The target was the SRPBCC domain-containing protein from Glomerellales.

Target sequence: MGVAITQTASIEIQASPETVRSIFLDFARYDQWQDVFDIQPATTGQSPVDLKKGDNLRVNMQGFTFRPHVEANAPDVFTWVGSIPPLLWGTHHFLFTPSTETPGGTTFVQREDFEGLLAVPFWPWRHSFKPSEPWARFNAGLKREAERVSGRG

Starting binder sequence: DEFESDEELQAYVATMLAVLEVAFEILKEYYEEKLEEAEDEDEREELAEEYENDHGFLTMFRKEVLELGQ

A model of the two together, with the target as the first chain:
């Protein structure tokens, strides 16, 4: 069974991809603007900019803690892979895409691809929660913070 | 997304609970094997934390399935 289910949330941000990414990677300041994710490199003192494929994170999302590994850290994408081995794998992308709708802005996307034995049974519940998904709250917070920084506000 | 009848919904719930029962057993066996492979106490402590977190996820999912059947 390959990728069975994809879940996404996106938002338009009036700030450059570089600005949005810099705020995204400033994990230490997360509690200043959002309450969905707490992200830390597993290695104490490691700078998030220096995270590379294979490095581990400690992530808490709404009280649920897991330890994904970094799969990509590039100007246009940050990716981790979280898992409940051997049952479920989720590849989570954060995309910092230059916006085609807002000149100089960013189309910020969270996307997760699920696979494994539980991915198919899990599918109906993912759709049931989409309008209230915590990802949308994180995205709204990131938008507010990035636009505040860009507007010098 | 929607169920056509209460009978269909309850069949889904029963199936999911059975799947989750098996998933709990698979998770337990996986971590028992990992603990046998651990080289030191720090690895065992890390594995125990992972198990508790993963078990907590399955427990939350089971709760949501049970609530669907109410």
């Amino acid at each position: 069974m390959g990728v069975a289910i994809t879940q996404t949330a996106s938002i338009e941000i009036q700030a450059s991809p570089e600005t949005v990414r810099s705020i995204f990677l400033d994990f230490a300041r997360y509690d200043q603007w959002q309450d969905v994710f707490d992200i830390q490199p597993a290695t104490t003192g490691q700078s998030p900019v220096d995270l590379k494929k294979g490095d581990n994170l400690r992530v808490n999302m709404q009280g649920f803690t897991f330890r994904p590994h970094v799969e990509a850290n590039a100007p246009d994408v940050f990716t981790w892979v979280g898992s409940i081995p051997p049952l479920l794998w989720g590849t989570h992308h954060f995309l910092f895409t230059p916006s085609t709708e807002t000149p100089g802005g960013t189309t910020f996307v969270q996307r997760e691809d699920f696979e494994g034995l539980l991915a198919v049974p899990f599918w109906p519940w993912r759709h049931s929660f989409k309008p209230s998904e915590p990802w949308a709250r994180f995205n709204a917070g990131l938008k507010r913070e990035a636009e505040r920084v860009s507007g010098r506000g | 997304d929607e169920f056509e009848s209460d009978e269909e919904l309850q069949a889904y719930v029963a199936t999911m609970l059975a799947v989750l029962e098996v998933a709990f057993e698979i998770l337990k066996e996986y971590y028992e094997e990992k603990l046998e492979e651990a080289e030191d106490e720090d690895e065992r402590e890390e594995l125990a934390e992972e198990y508790e977190n993963d078990h907590g996820f399955l427990t939350m999912f089971r709760k949501e399935v049970l609530e669907l059947g109410q």

All structures and binding effects described here were computed, not measured.

## Trial 1: positions 12, 16 and 53

Three binder mutations came together: Y to D at position 12 and M to K at position 16 in helix 1, and N to E at position 53 in helix 2. The design ranked better than the start and became the incumbent, the base for further mutations.

E53 traded a hydrogen bond to the backbone of target T65 for packing against that residue and a salt bridge with target R67. D12 lost the tyrosine's contacts with target P121 and P124, while K16 lay against target P121 and W123, near the like-charged R126. The new charge pair may have outweighed these costs, but no mutation was tested alone.

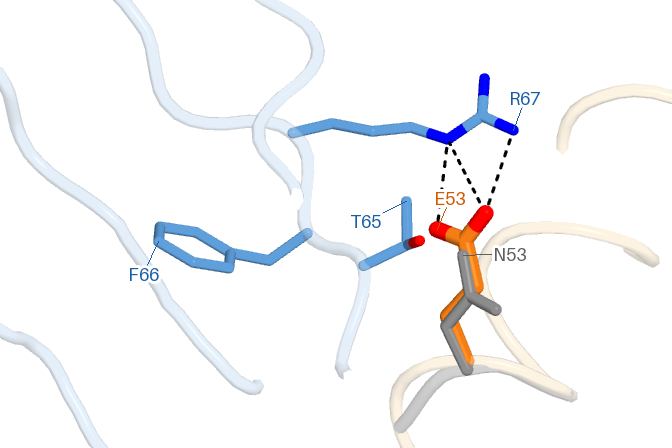
N to E at position 53 near target T65, F66 and R67, with the old side chain gray, the new one orange and target residues blue. Dashes in these pictures mark polar contacts in a single prediction; some don't hold up in repeat predictions, and the text doesn't count them.

## Trial 2: position 64

E to R at position 64, in helix 2, ranked worse and was dropped. The glutamate had grazed target S128, and the arginine only brushed target W125 and F129. Binder E50 also lost contact with target R67. A long, positive side chain may have suited this aromatic patch poorly.

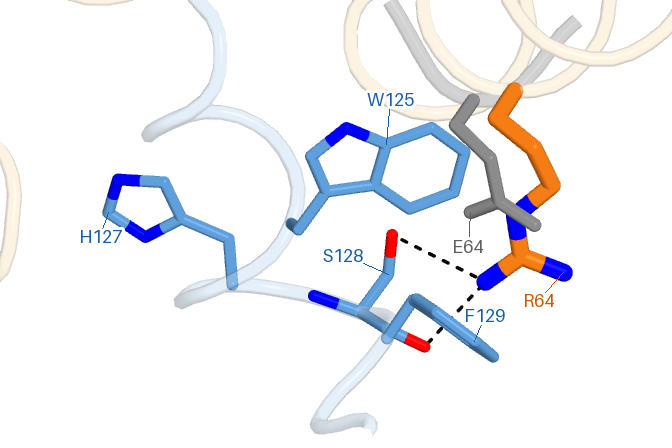
E to R at position 64, with target W125, H127, S128 and F129.

## Trial 3: positions 31 and 53

Y to L at position 31, in helix 1, accompanied E to H at position 53. The pair was predicted to be tolerated, with no real gain, so the incumbent stayed.

L31 lost a faint contact with target P85. H53 gave up the salt bridge but hydrogen-bonded to the backbone of target T65 and rested against T65 and F66. The binder shifted, and its E49 also lost a salt bridge with target R67. The new contacts may have offset the lost charge pairs.

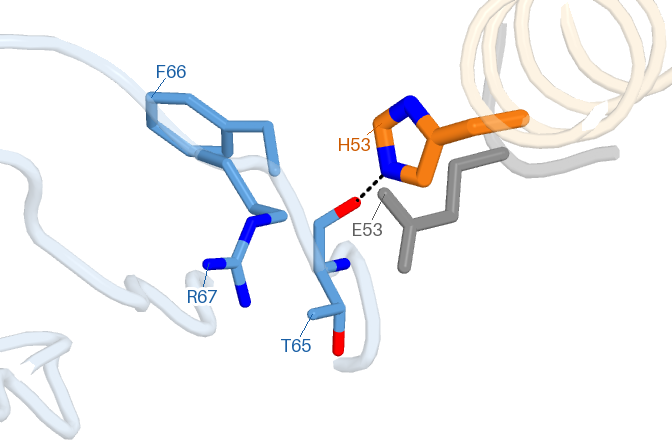
E to H at position 53, with target T65, F66 and R67.

## Trial 4: position 27

With L to H at position 27, in helix 1, predicted affinity increased, and the mutation was kept. The leucine had packed against target L87, whereas the histidine lightly touched target I84, P85 and L87. Binder Y31 settled onto target P85, and binder L68 left target H127. A flat, more polar ring may have fitted better here, though such light contacts explained little.

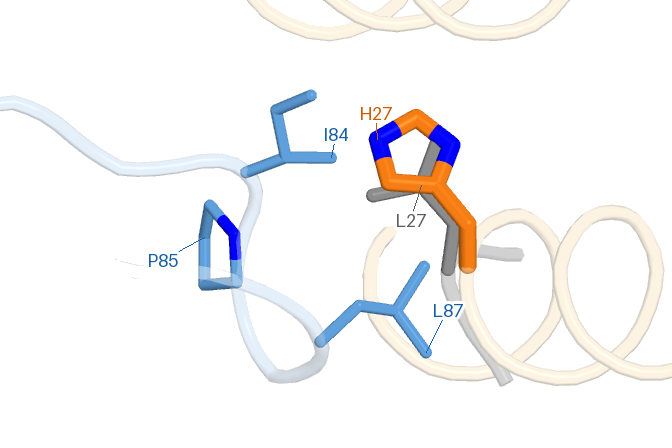
L to H at position 27, with target I84, P85 and L87.

## Trial 5: position 64

E to N at position 64 was predicted to be advantageous and joined the incumbent. Where the glutamate had only skimmed target S128, the asparagine packed against it. A short, neutral amide plausibly sat more comfortably beside this small polar residue.

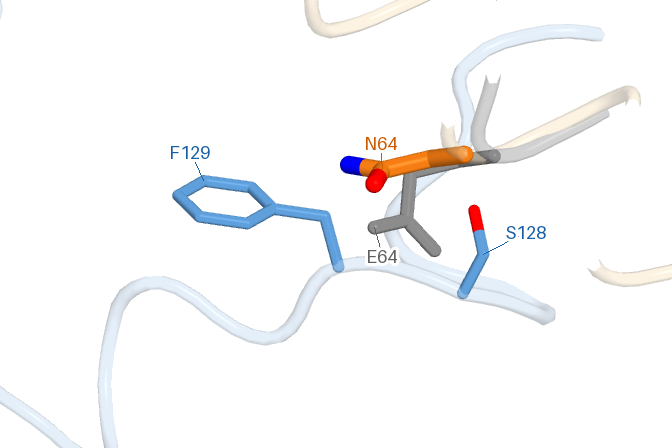
E to N at position 64, with target S128 and F129.

## Trial 6: positions 23 and 31

Helix 1 received A to V at position 23 and Y to D at position 31. The design ranked far worse and was discarded.

A23 had nestled against target L87 and L118, but valine kept only L118, and D31 lost target P85. The binder shifted, gaining contacts around target P121 and W125 while its I26 left target P86 and L87 and its Y30 left target P85. Crowding by the branched valine, a charge replacing the ring, or both could have been responsible.

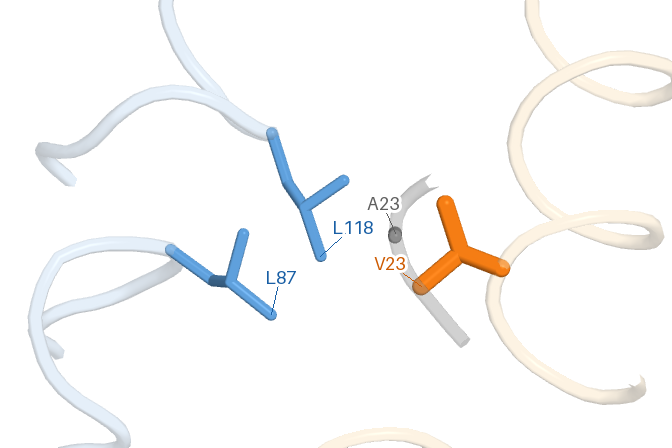
A to V at position 23, with target L87 and L118.

## Trial 7: positions 2 and 54

E to D at position 2, in a loop, came with D to Q at position 54, in helix 2. The pair ranked better, and both were carried forward. Position 2 had no stable target contact either way, while both residues at 54 lay against target I84. Removing a charge beside that hydrophobic side chain was a likely benefit, although it was not isolated.

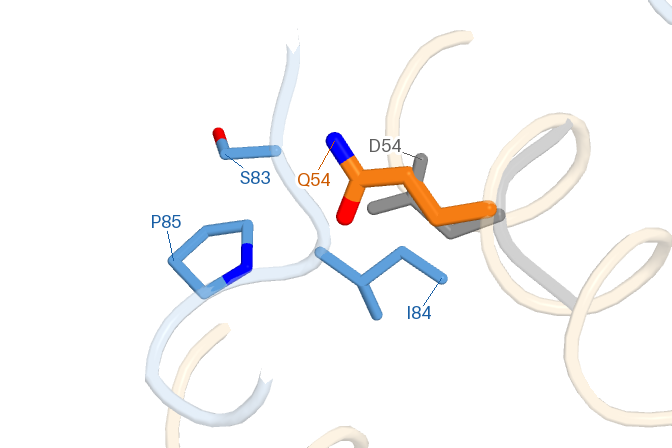
D to Q at position 54, with target S83, I84 and P85.

## Trial 8: position 54

Q to H at position 54 was predicted to be severely damaging, so glutamine stayed. The histidine kept target I84 and added a hydrogen bond to the backbone of target S83, but binder H27 and L58 both lost their packing against I84. The rigid ring may have displaced its neighbours, costing more than the hydrogen bond returned.

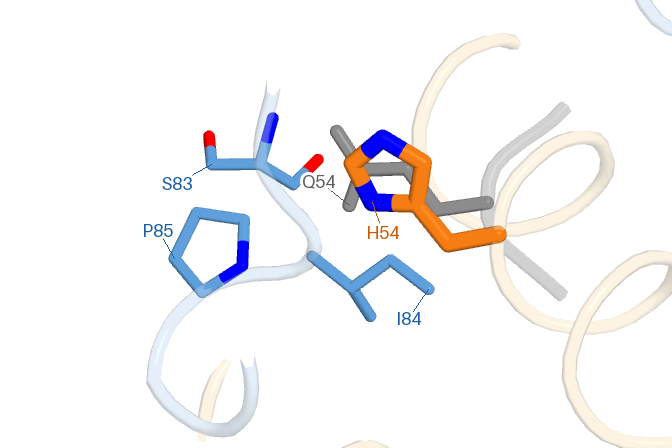
Q to H at position 54, with target S83, I84 and P85.

## Trial 9: position 26

I to M at position 26, in helix 1, left predicted affinity about level and was not adopted. Both side chains covered target P86 and L87, suggesting that either hydrophobic shape could serve. A new hydrogen bond from binder Q54 to the target S83 backbone, and contact between binder F61 and target L118, brought no evident gain.

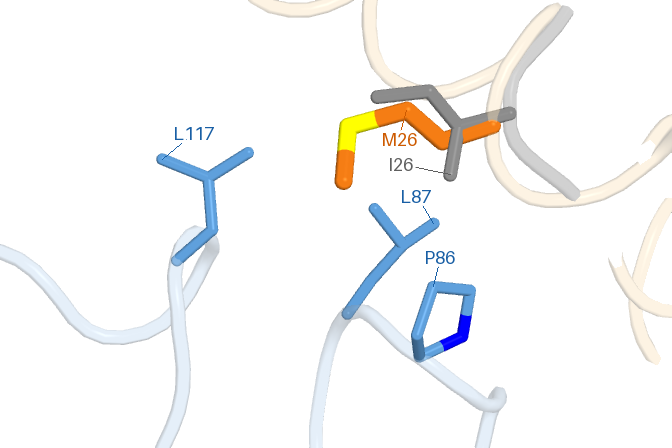
I to M at position 26, with target P86, L87 and L117.

## Trial 10: position 61

After F to L at position 61, in helix 2, predicted affinity decreased, and the incumbent stood. The phenylalanine had spanned target I84, L88 and F129, whereas the leucine met target F122 instead. Binder F57 also lost target F66. The smaller side chain apparently could not bridge the same hydrophobic surface.

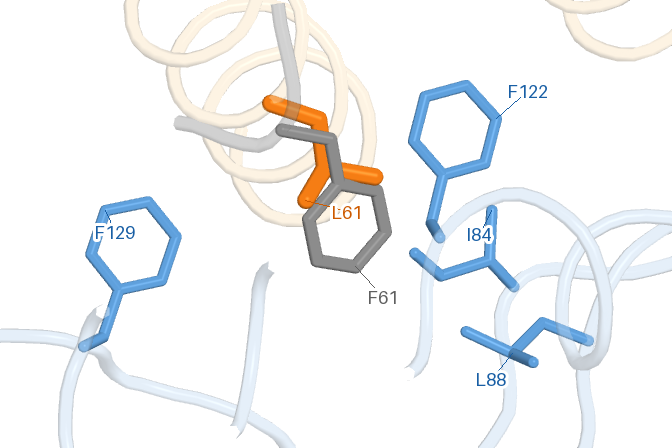
F to L at position 61, with target I84, L88, F122 and F129.

## Trial 11: position 61

F to M at position 61 ranked worse and was set aside. Methionine likewise exchanged the ring's partners for target F122, while binder F57 lost target F66 and binder L58 lost target L87. Together with the leucine result, this suggested that the site favored a broad aromatic ring over hydrophobicity alone.

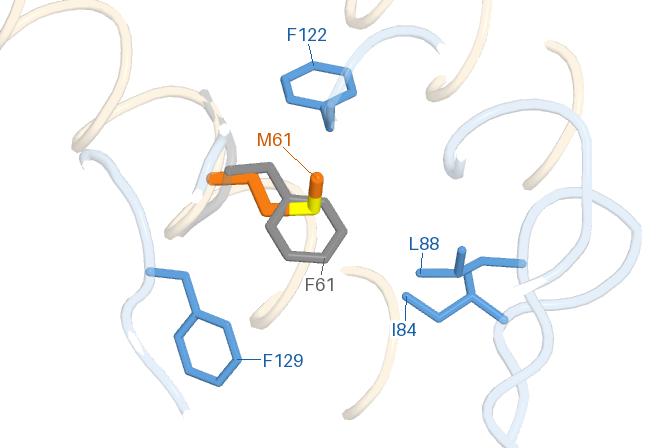
F to M at position 61, with target I84, L88, F122 and F129.

## Trial 12: position 58

L to M at position 58, in helix 2, sharply decreased predicted affinity and was rejected. The methionine still touched target I84 and L87, but binder F57 lost target F66, and binder F61 lost target I84 and L88. Leucine's branched shape may have helped seat the neighbouring rings.

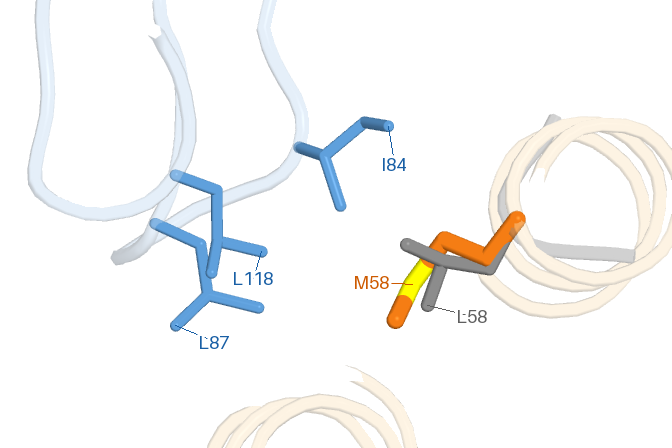
L to M at position 58, with target I84, L87 and L118.

## Trial 13: position 60

M to D at position 60, in helix 2, was predicted to be highly damaging and was not kept. Methionine had reached target F64 and F129, but aspartate reached only F64. Binder F57, L58 and F61 also lost contacts, although F61 gained target F122. Holding a carboxylate against aromatic rings probably cost it water without supplying a polar partner.

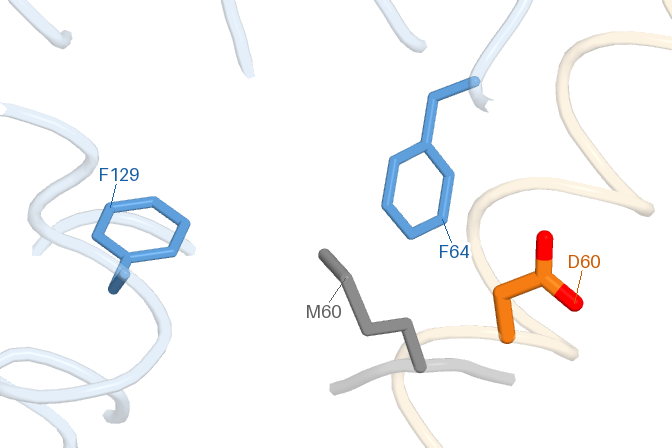
M to D at position 60, with target F64 and F129.

## Trial 14: positions 20 and 57

L to S at position 20, in helix 1, was paired with F to M at position 57, in helix 2. The design ranked worse, leaving the incumbent unchanged. Neither residue at 20 steadily touched the target, and M57 retained target F64, F66 and I84, so the contacts did not explain the result. Lost ring-to-ring packing or a less stable helix 1 were both possible.

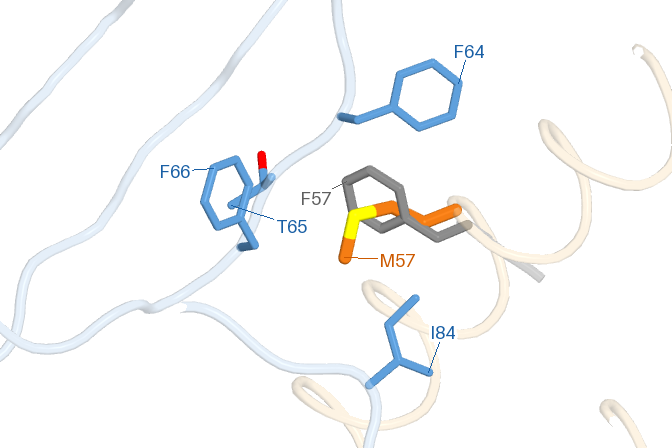
F to M at position 57, with target F64, T65, F66 and I84.

## Trial 15: position 64

N to M at position 64 was predicted to be damaging, and asparagine remained. In the incumbent it lightly touched target S128 and F129, whereas methionine packed against target W125 and F129. The fuller contact did not help. As with arginine earlier, a long side chain seemed a poor match for this position.

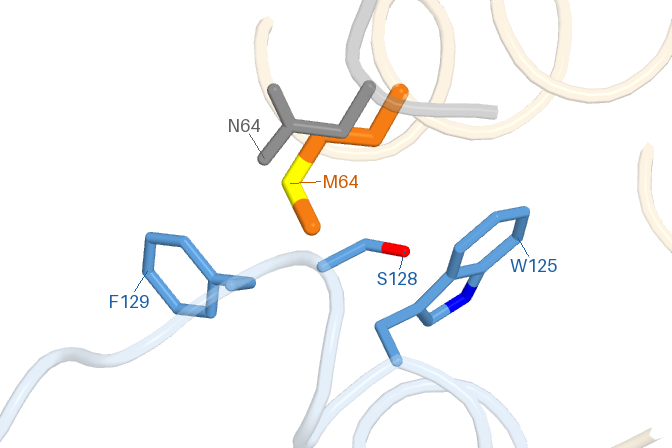
N to M at position 64, with target W125, S128 and F129.

## Trial 16: positions 19, 23 and 53

This trial combined V to A at position 19 and A to I at position 23, both in helix 1, with E to D at position 53. It ranked far worse, and none was kept.

A19 lost a slight contact with target L118, I23 lost target L87, and the shorter D53 lost the salt bridge to target R67. Binder F57 also came away from target F64 and F66. A bulkier residue at 23 had again accompanied a large decline, but its share could not be separated.

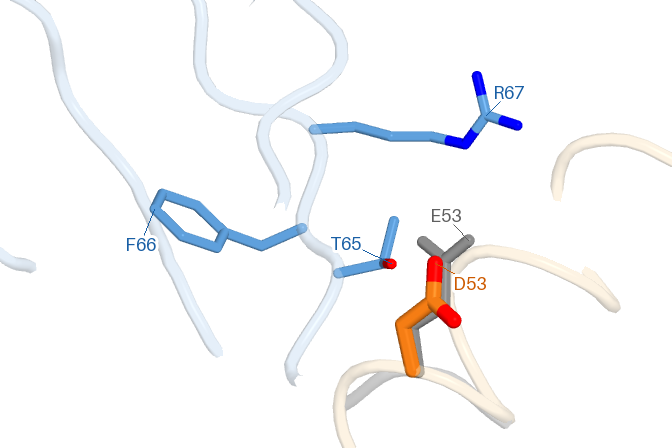
E to D at position 53, with target T65, F66 and R67.

## The final design

The best design, reached in trial 7, ranked far better than the start and had a confidently predicted interface. It carried the new residues D2, D12, K16, H27, E53, Q54 and N64.

Final binder sequence: DDFESDEELQADVATKLAVLEVAFEIHKEYYEEKLEEAEDEDEREELAEEYEEQHGFLTMFRKNVLELGQ

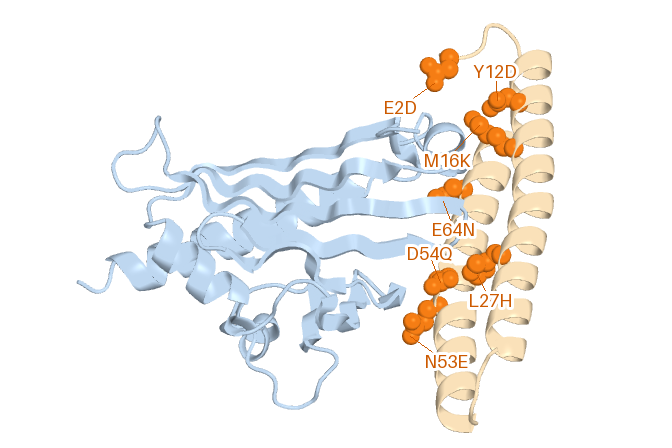
The final complex, with the target pale blue, the binder pale orange and side chains that differ from the start as orange spheres.

The predictions favored a hydrophobic face on binder helix 2, set against target F64, F66, I84, L87, L88 and F129: phenylalanine at 61 and probably 57, leucine at 58 and methionine at 60. On helix 1, they favored isoleucine or methionine at 26, histidine at 27 and probably a small residue at 23, with binder Y30 and Y31 covering target P85. Among the polar positions, they favored neutral amides at 54 and 64. Glutamate at 53 joined binder E49 in pairing with target R67, though a design with histidine at 53 ranked similarly.

The predictions argued against aspartate at 60, histidine at 54, long side chains at 64 and loss of the ring at 61, and against even conservative swaps, such as methionine at 58, that loosened the packing of neighbouring residues.